# Redesigning a minibinder against a Nitrospirota response regulatory domain

The target was a response regulatory domain-containing protein from Nitrospirota.

Target sequence: MKILVVDDNKENLKLLNIIVESGGHITILARDGEEAVETAKREIPDLILMDIRMPKMDGIEAAKILKSEQSTAKIPIIALTAYAMIEEEEKLGKEWFDGYLTKPAGVKDILEVIDEITQQKGERYDTTD

Starting binder: SREEEAWLRRIAKRMIKVLKRHGYSHEEAIAYVRKNVEFYEESGLTKQMLLLHKIALEILQNQ

Here is the predicted structure of the unmutated complex.
């Protein structure tokens, strides 16, 4: 699958990129909400993994824009949220996100949520390499 | 468990291939993985990430 990964921290983004690709996916990267929206419109990924807390345009603002536009409204968006903020961020973003991961996320947590969301859509991914 | 370790070993092998595809030299891959081992050991968070990187480090050091 083609997965857009969004995080403003370079090292977090690098780690997520490596883990997601290790699961057999293709990644595209963005470092803020504005770049995420632009990239999603251009690339039409199969799924978006998006950090909520980012400077400038945060993940909730980005998700609202993406869900409001016809070309991107159907793309599943999984929010990355800090454990301490999970209840607050889930209330604020409940309508715009299809799933949540708490940071720090384990490799199994990351890869299983991707598989669950795509399986619910009926999409299949061939991971044989 | 044995099953979880086997799965993590498969992921670790893929992660090494991904690092190499991203342009990491052998020594750069070792350094990146070792840094992450130290981070996860000190923080005590996500034991699965720690184990993944320890396995990857073992594989890299035996090549």
């Amino acid at each position: 699958m083609k997965i857009l990964v969004v995080d403003d921290n370079k090292e977090n983004l690098k780690l997520l990129n490596i883990i997601v690709e290790s699961g057999g996916h293709i990644t595209i990267l963005a470092r803020d909400g504005e770049e995420a929206v632009e990239t999603a419109k251009r690339e039409i990924p199969d799924l978006i993994l998006m950090d909520i807390r980012m400077p400038k345009m945060d993940g909730i603002e980005a998700a609202k824009i993406l869900k409001s536009e016809q070309s991107t409204a159907k793309i599943p968006i999984i929010a990355l949220t800090a454990y301490a903020m999970i209840e607050e961020e889930e209330k604020l973003g409940k309508e715009w996100f299809d799933g949540y991961l708490t940071k720090p996320a384990g490799v199994k947590d990351i890869l299983e949520v991707i598989d669950e969301i795509t399986q619910q859509k009926g999409e299949r991914y061939d991971t044989t390499d | 468990s044995r099953e979880e370790e086997a799965w993590l070993r498969r992921i670790a092998k893929r992660m090494i291939k991904v690092l190499k595809r991203h342009g990491y030299s052998h020594e750069e891959a070792i350094a990146y993985v070792r840094k992450n081992v130290e981070f996860y050991e000190e923080s005590g968070l996500t034991k699965q990430m720690l184990l993944l990187h320890k396995i990857a480090l073992e594989i890299l050091q035996n090549q």

All structures and substitution effects described here were computed, not measured.

## Round 1

Changing binder tyrosine 24 to leucine was evaluated for its effect on binding, and the prediction was unfavorable. From its loop, Tyr24 had hydrogen-bonded to target Lys14, which a leucine side chain cannot do. The variant had no reliable bound structure, so it was unclear whether the hydroxyl or the ring mattered.

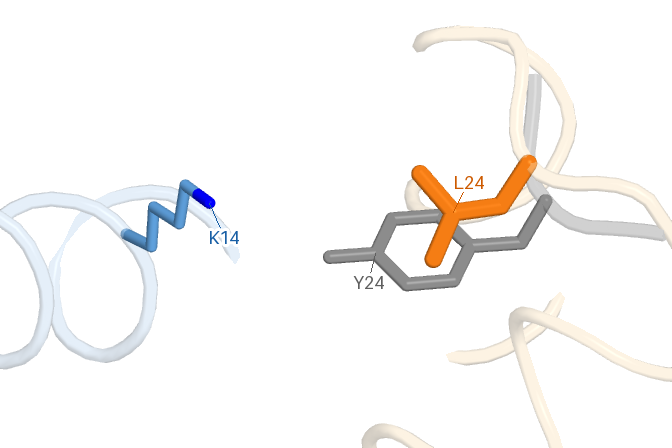
Tyrosine 24 to leucine near target Lys14, with the old side chain gray, the new one orange and the target residue blue. Here and below, any dashes link polar atoms that lie close in one sampled model; the text follows the consensus of the predictions, so the two can differ.

## Round 2

The summary for leucine 52 to lysine was a predicted setback against the starting design. Leu52, in the binder's third helix, had rested against target Val107. A charged amine probably suited this nonpolar contact poorly, since burying a charge strips it of water.

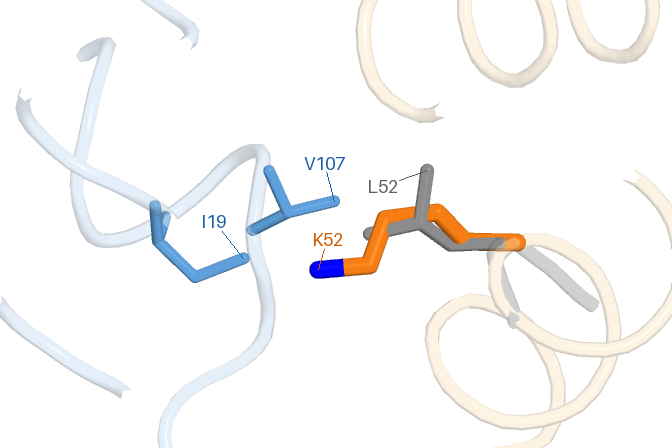
Leucine 52 to lysine, overlaid on the earlier pose, with target Ile19 and Val107.

## Round 3

The variant combining arginine 21 to leucine with tyrosine 32 to asparagine was predicted to bind less strongly than the start. Binder Arg21, in the first helix, had formed a salt bridge with target Glu21, while Tyr32, in the second, had lain against target Lys14 and Ile18. Losing either the charge or the broad ring could have been responsible.

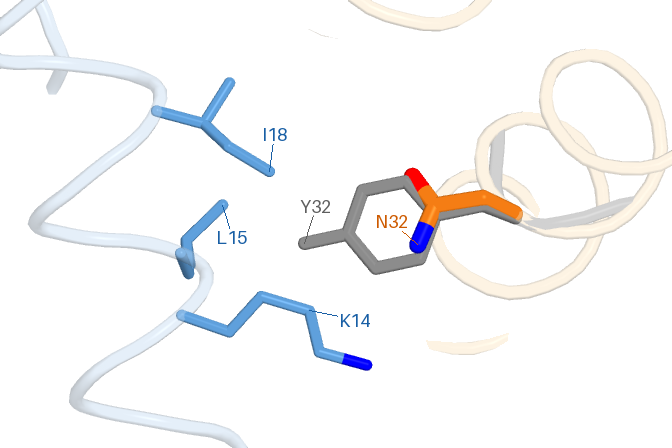
Tyrosine 32 to asparagine, overlaid on the earlier pose, with target Lys14, Leu15 and Ile18.

## Round 4

Modelled binding by the valine 18 to arginine variant trailed that of the start, still the best design so far. Val18, in the binder's first helix, had nestled against target Ile18 and Glu21. Arginine can pair with glutamate, but its long side chain may not have fitted here.

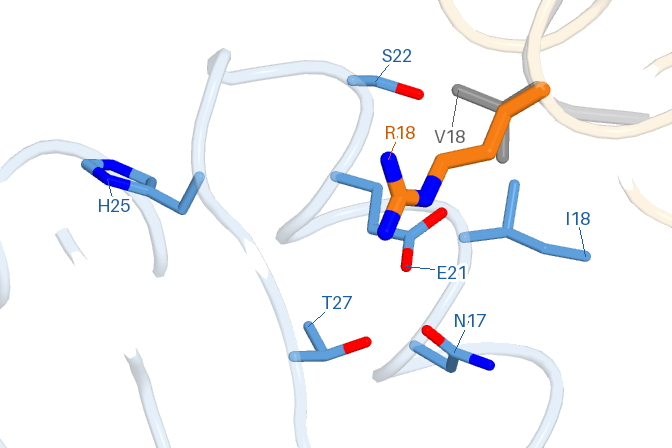
Valine 18 to arginine, overlaid on the earlier pose, with target Asn17, Ile18, Glu21, Ser22, His25 and Thr27.

## Round 5

When leucine 19 to methionine and phenylalanine 39 to tyrosine went into the binder together, predicted affinity rose. Met19, in the first helix, touched target Ile18 as leucine had, and position 39, in the second, made no consistent target contact before or after. Elsewhere, binder Met15 gained a backbone hydrogen bond to target Ser22, and binder Tyr24 lost its bond to target Lys14, suggesting that the latter was dispensable.

Flexible methionine may have settled better against Ile18, but neither substitution was tested alone. Both were carried forward.

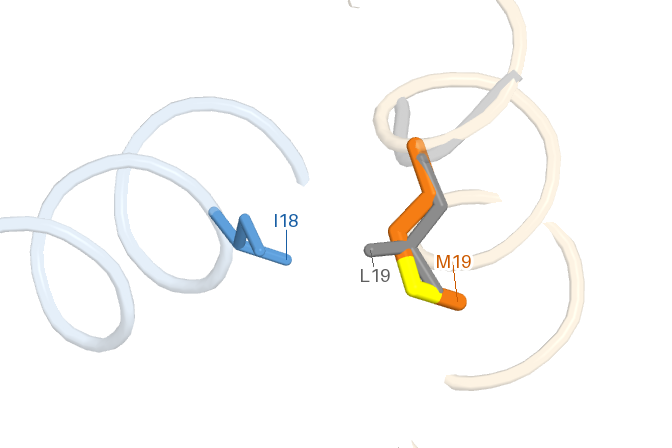
Leucine 19 to methionine, with target Ile18.

## Round 6

Arginine 14 to lysine was evaluated against the new best design so far, and the computed effect was neutral. At this position in the binder's first helix, both residues leaned on target Ser22. Their shared length and positive charge plausibly made them interchangeable, and arginine was kept.

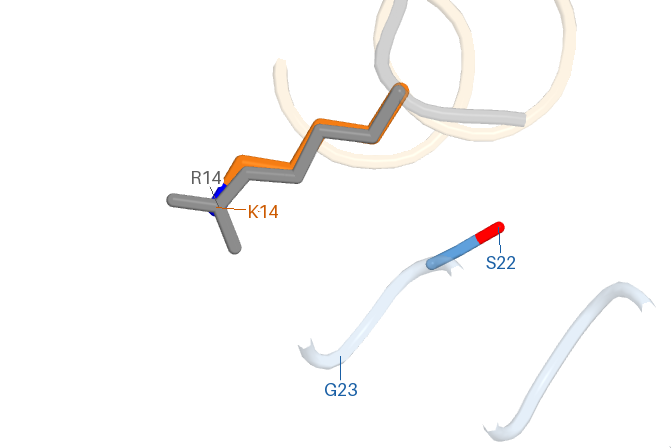
Arginine 14 to lysine, with target Ser22 and Gly23.

## Round 7

Valine 18 to isoleucine with leucine 52 to histidine amounted to a large predicted setback. The first added bulk where the binder had met target Ile18 and Glu21, and the second put a polar ring where it had met target Val107. This round alone could not separate their effects.

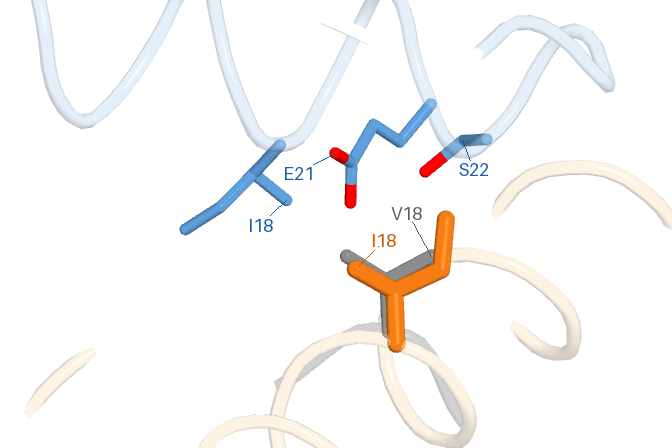
Valine 18 to isoleucine, overlaid on the earlier pose, with target Ile18, Glu21 and Ser22.

## Round 8

The arginine 14 to glutamine variant was expected to bind far less strongly than the best design so far. Binder Arg14 had lain against target Ser22, and the variant could not be placed with confidence. Since lysine had been tolerated, glutamine perhaps lacked the necessary reach or positive charge.

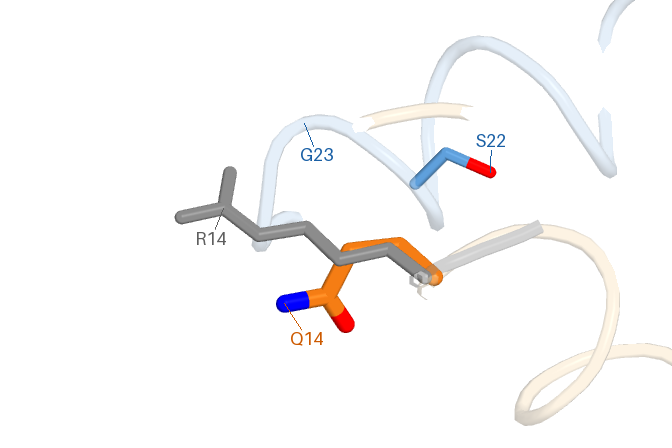
Arginine 14 to glutamine, with target Ser22 and Gly23.

## Round 9

Predicted binding by the tryptophan 7 to phenylalanine variant fell short of that of the best design so far. Trp7, in the binder's first helix, had spanned target Val107, Lys108 and Leu111. Phenylalanine is also aromatic, but its single ring probably covered less of this patch.

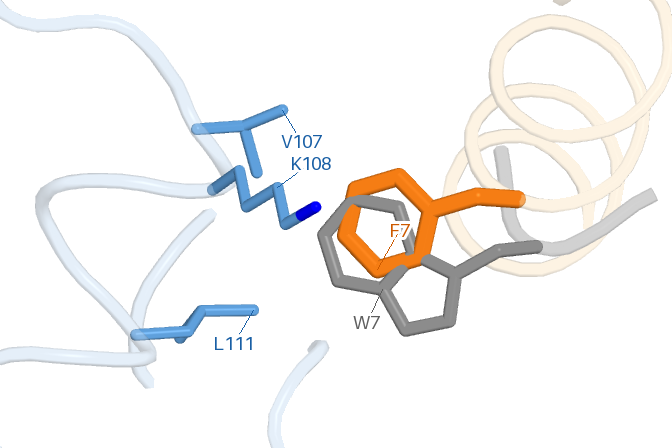
Tryptophan 7 to phenylalanine, with target Val107, Lys108 and Leu111.

## Round 10

When valine 18 to threonine and leucine 52 to asparagine were introduced, computed affinity fell steeply. Binder Val18 had contacted target Ile18 and Glu21, and Leu52 had contacted target Val107. The replacements roughly preserved size, so added polarity at either site was a likely cause.

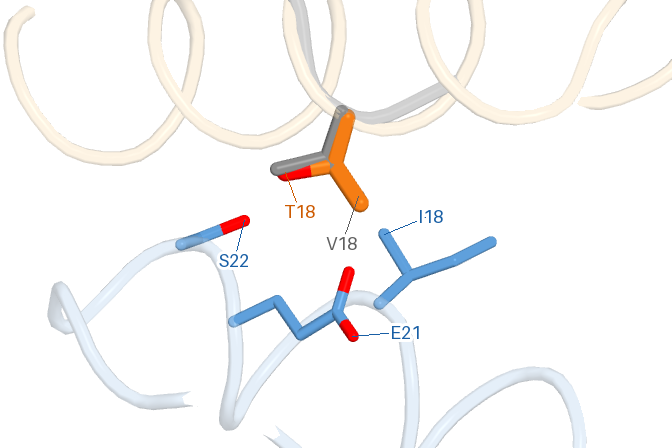
Valine 18 to threonine, overlaid on the earlier pose, with target Ile18, Glu21 and Ser22.

## Round 11

Valine 18 to isoleucine was evaluated alone, and the prediction was strongly unfavorable. Isoleucine is only one carbon larger, which suggested that valine had little spare room against target Ile18 and Glu21. This substitution could have accounted for round 7, though that did not show histidine 52 to be harmless.

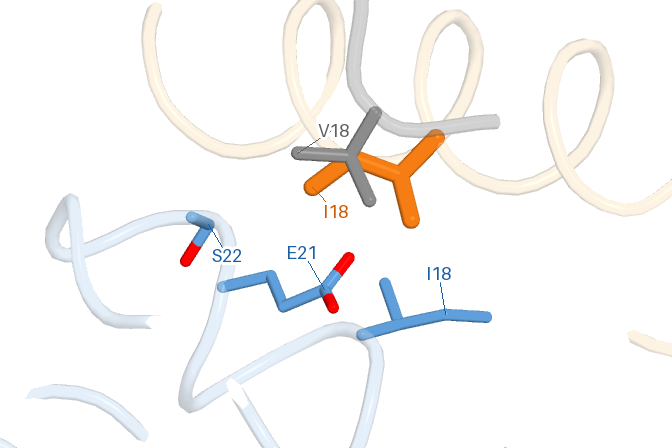
Valine 18 to isoleucine, with target Ile18, Glu21 and Ser22.

## Round 12

The verdict on methionine 15 to glutamine was a major predicted setback. Met15, in the binder's first helix, had touched target Ile18 and made a backbone hydrogen bond to target Ser22. Glutamine has a similar length, but its polar amide was presumably a poor partner for isoleucine.

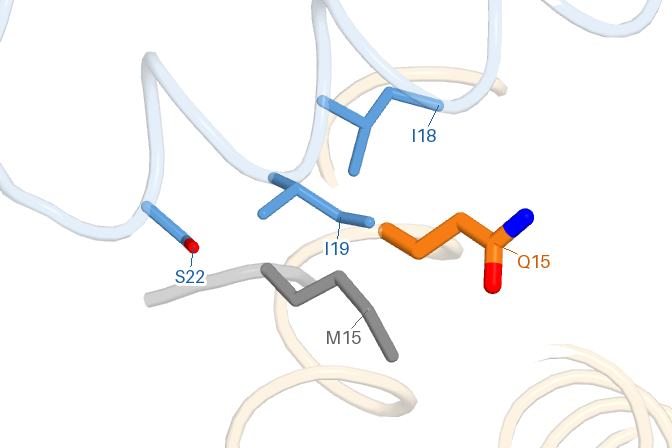
Methionine 15 to glutamine, with target Ile18, Ile19 and Ser22.

## Round 13

The variant carrying arginine 14 to leucine and arginine 21 to glycine was predicted to bind much less strongly. It gave up two positive side chains, one touching target Ser22 and the other paired with target Glu21. Glycine may also have loosened the binder's first helix, but the individual costs were unresolved.

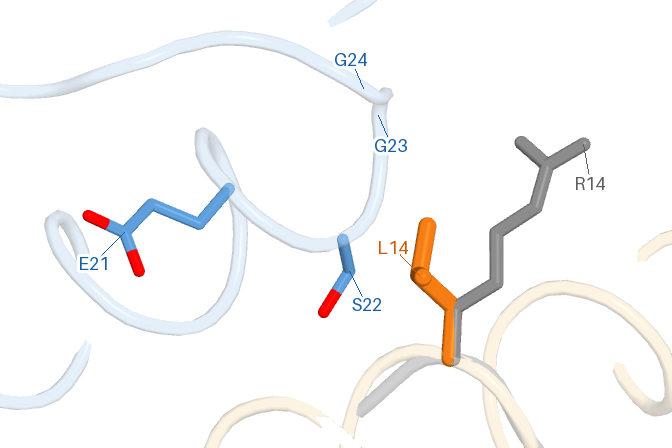
Arginine 14 to leucine, overlaid on the earlier pose, with target Glu21, Ser22, Gly23 and Gly24.

## Round 14

With methionine 15 to tryptophan and tyrosine 24 to phenylalanine, modelled binding lagged far behind that of the best design so far. Binder Met15 had engaged target Ile18 and Ser22, whereas Tyr24 by then only grazed target Lys14 and Ile18. Crowding by tryptophan was a plausible cause, although the missing hydroxyl could have contributed.

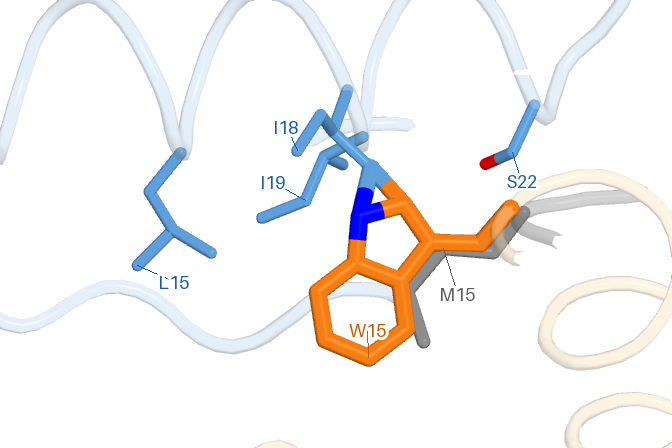
Methionine 15 to tryptophan, with target Leu15, Ile18, Ile19 and Ser22.

## Round 15

When alanine 56 to valine was put into the binder, predicted affinity increased. Neither residue at this third-helix position made a lasting contact with the target, so the contacts did not explain the gain. Val56 was carried forward with Met19 and Tyr39.

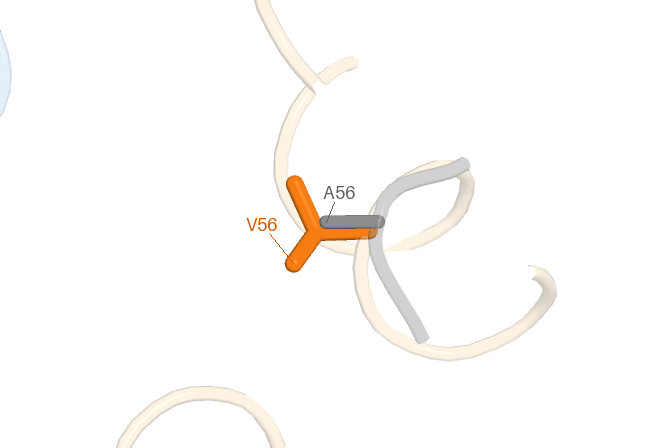
Alanine 56 to valine, with no target residue close enough to be drawn.

## Round 16

Asparagine 36 to glycine was evaluated on the updated design, and the computed effect was highly unfavorable. Asn36, in the binder's second helix, had only brushed target Leu15. So light a contact hardly explained the loss, and glycine's flexibility may instead have destabilized the helix.

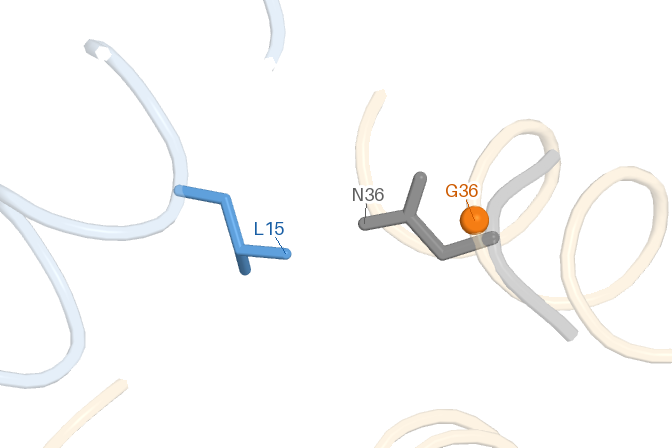
Asparagine 36 to glycine, with target Leu15.

## Round 17

The summary for histidine 53 to phenylalanine was a large predicted improvement. His53, in the binder's third helix, had scarcely reached target Leu15, but Phe53 packed against it. Binder Met49 also picked up target Leu15 while leaving target Ile19, and binder Met15 lost its backbone bond to target Ser22. A nonpolar ring probably suited the leucine better than polar histidine had, and Phe53 was kept.

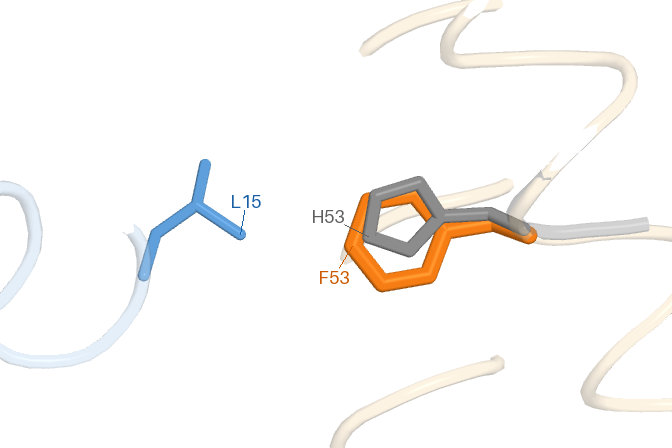
Histidine 53 to phenylalanine, with target Leu15.

## The resulting design

The best design overall combined leucine 19 to methionine, phenylalanine 39 to tyrosine, histidine 53 to phenylalanine and alanine 56 to valine. It had a confidently modelled interface and was predicted to bind far better than the start.

Final binder: SREEEAWLRRIAKRMIKVMKRHGYSHEEAIAYVRKNVEYYEESGLTKQMLLLFKIVLEILQNQ

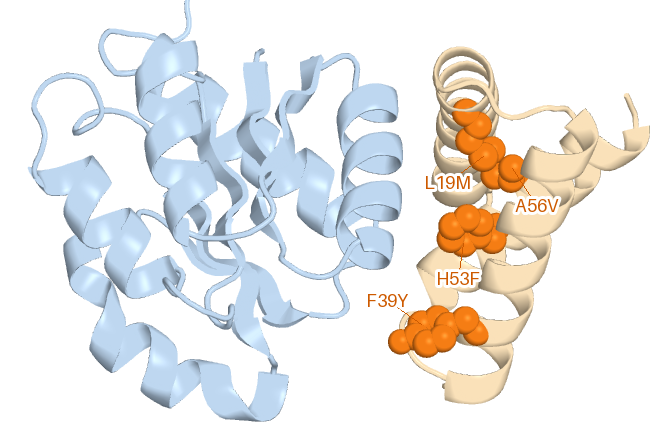
The final complex, with the target pale blue, the binder pale orange and side chains that differ from the start as orange spheres.

## What this target wants from a binder

The predictions favored closely fitted nonpolar contacts. Binder Met15, Val18, Met19 and Tyr32 gathered around target Ile18, while binder Trp7, Met49 and Leu52 covered target Val107. The largest gain came from a nonpolar ring at binder position 53, against target Leu15.

Among polar residues, the predictions favored a long, positive side chain at binder position 14. Binder Arg21 and His22 bonded to target Glu21, Lys35 to target Glu11, and Gln48 to the backbone of target Val107 and Lys108, though none of these four was changed alone.

The predictions argued against enlarging binder Val18, shrinking Trp7, placing polar groups at positions 15 or 52, putting leucine at 24, or introducing glycine into the helix at 36.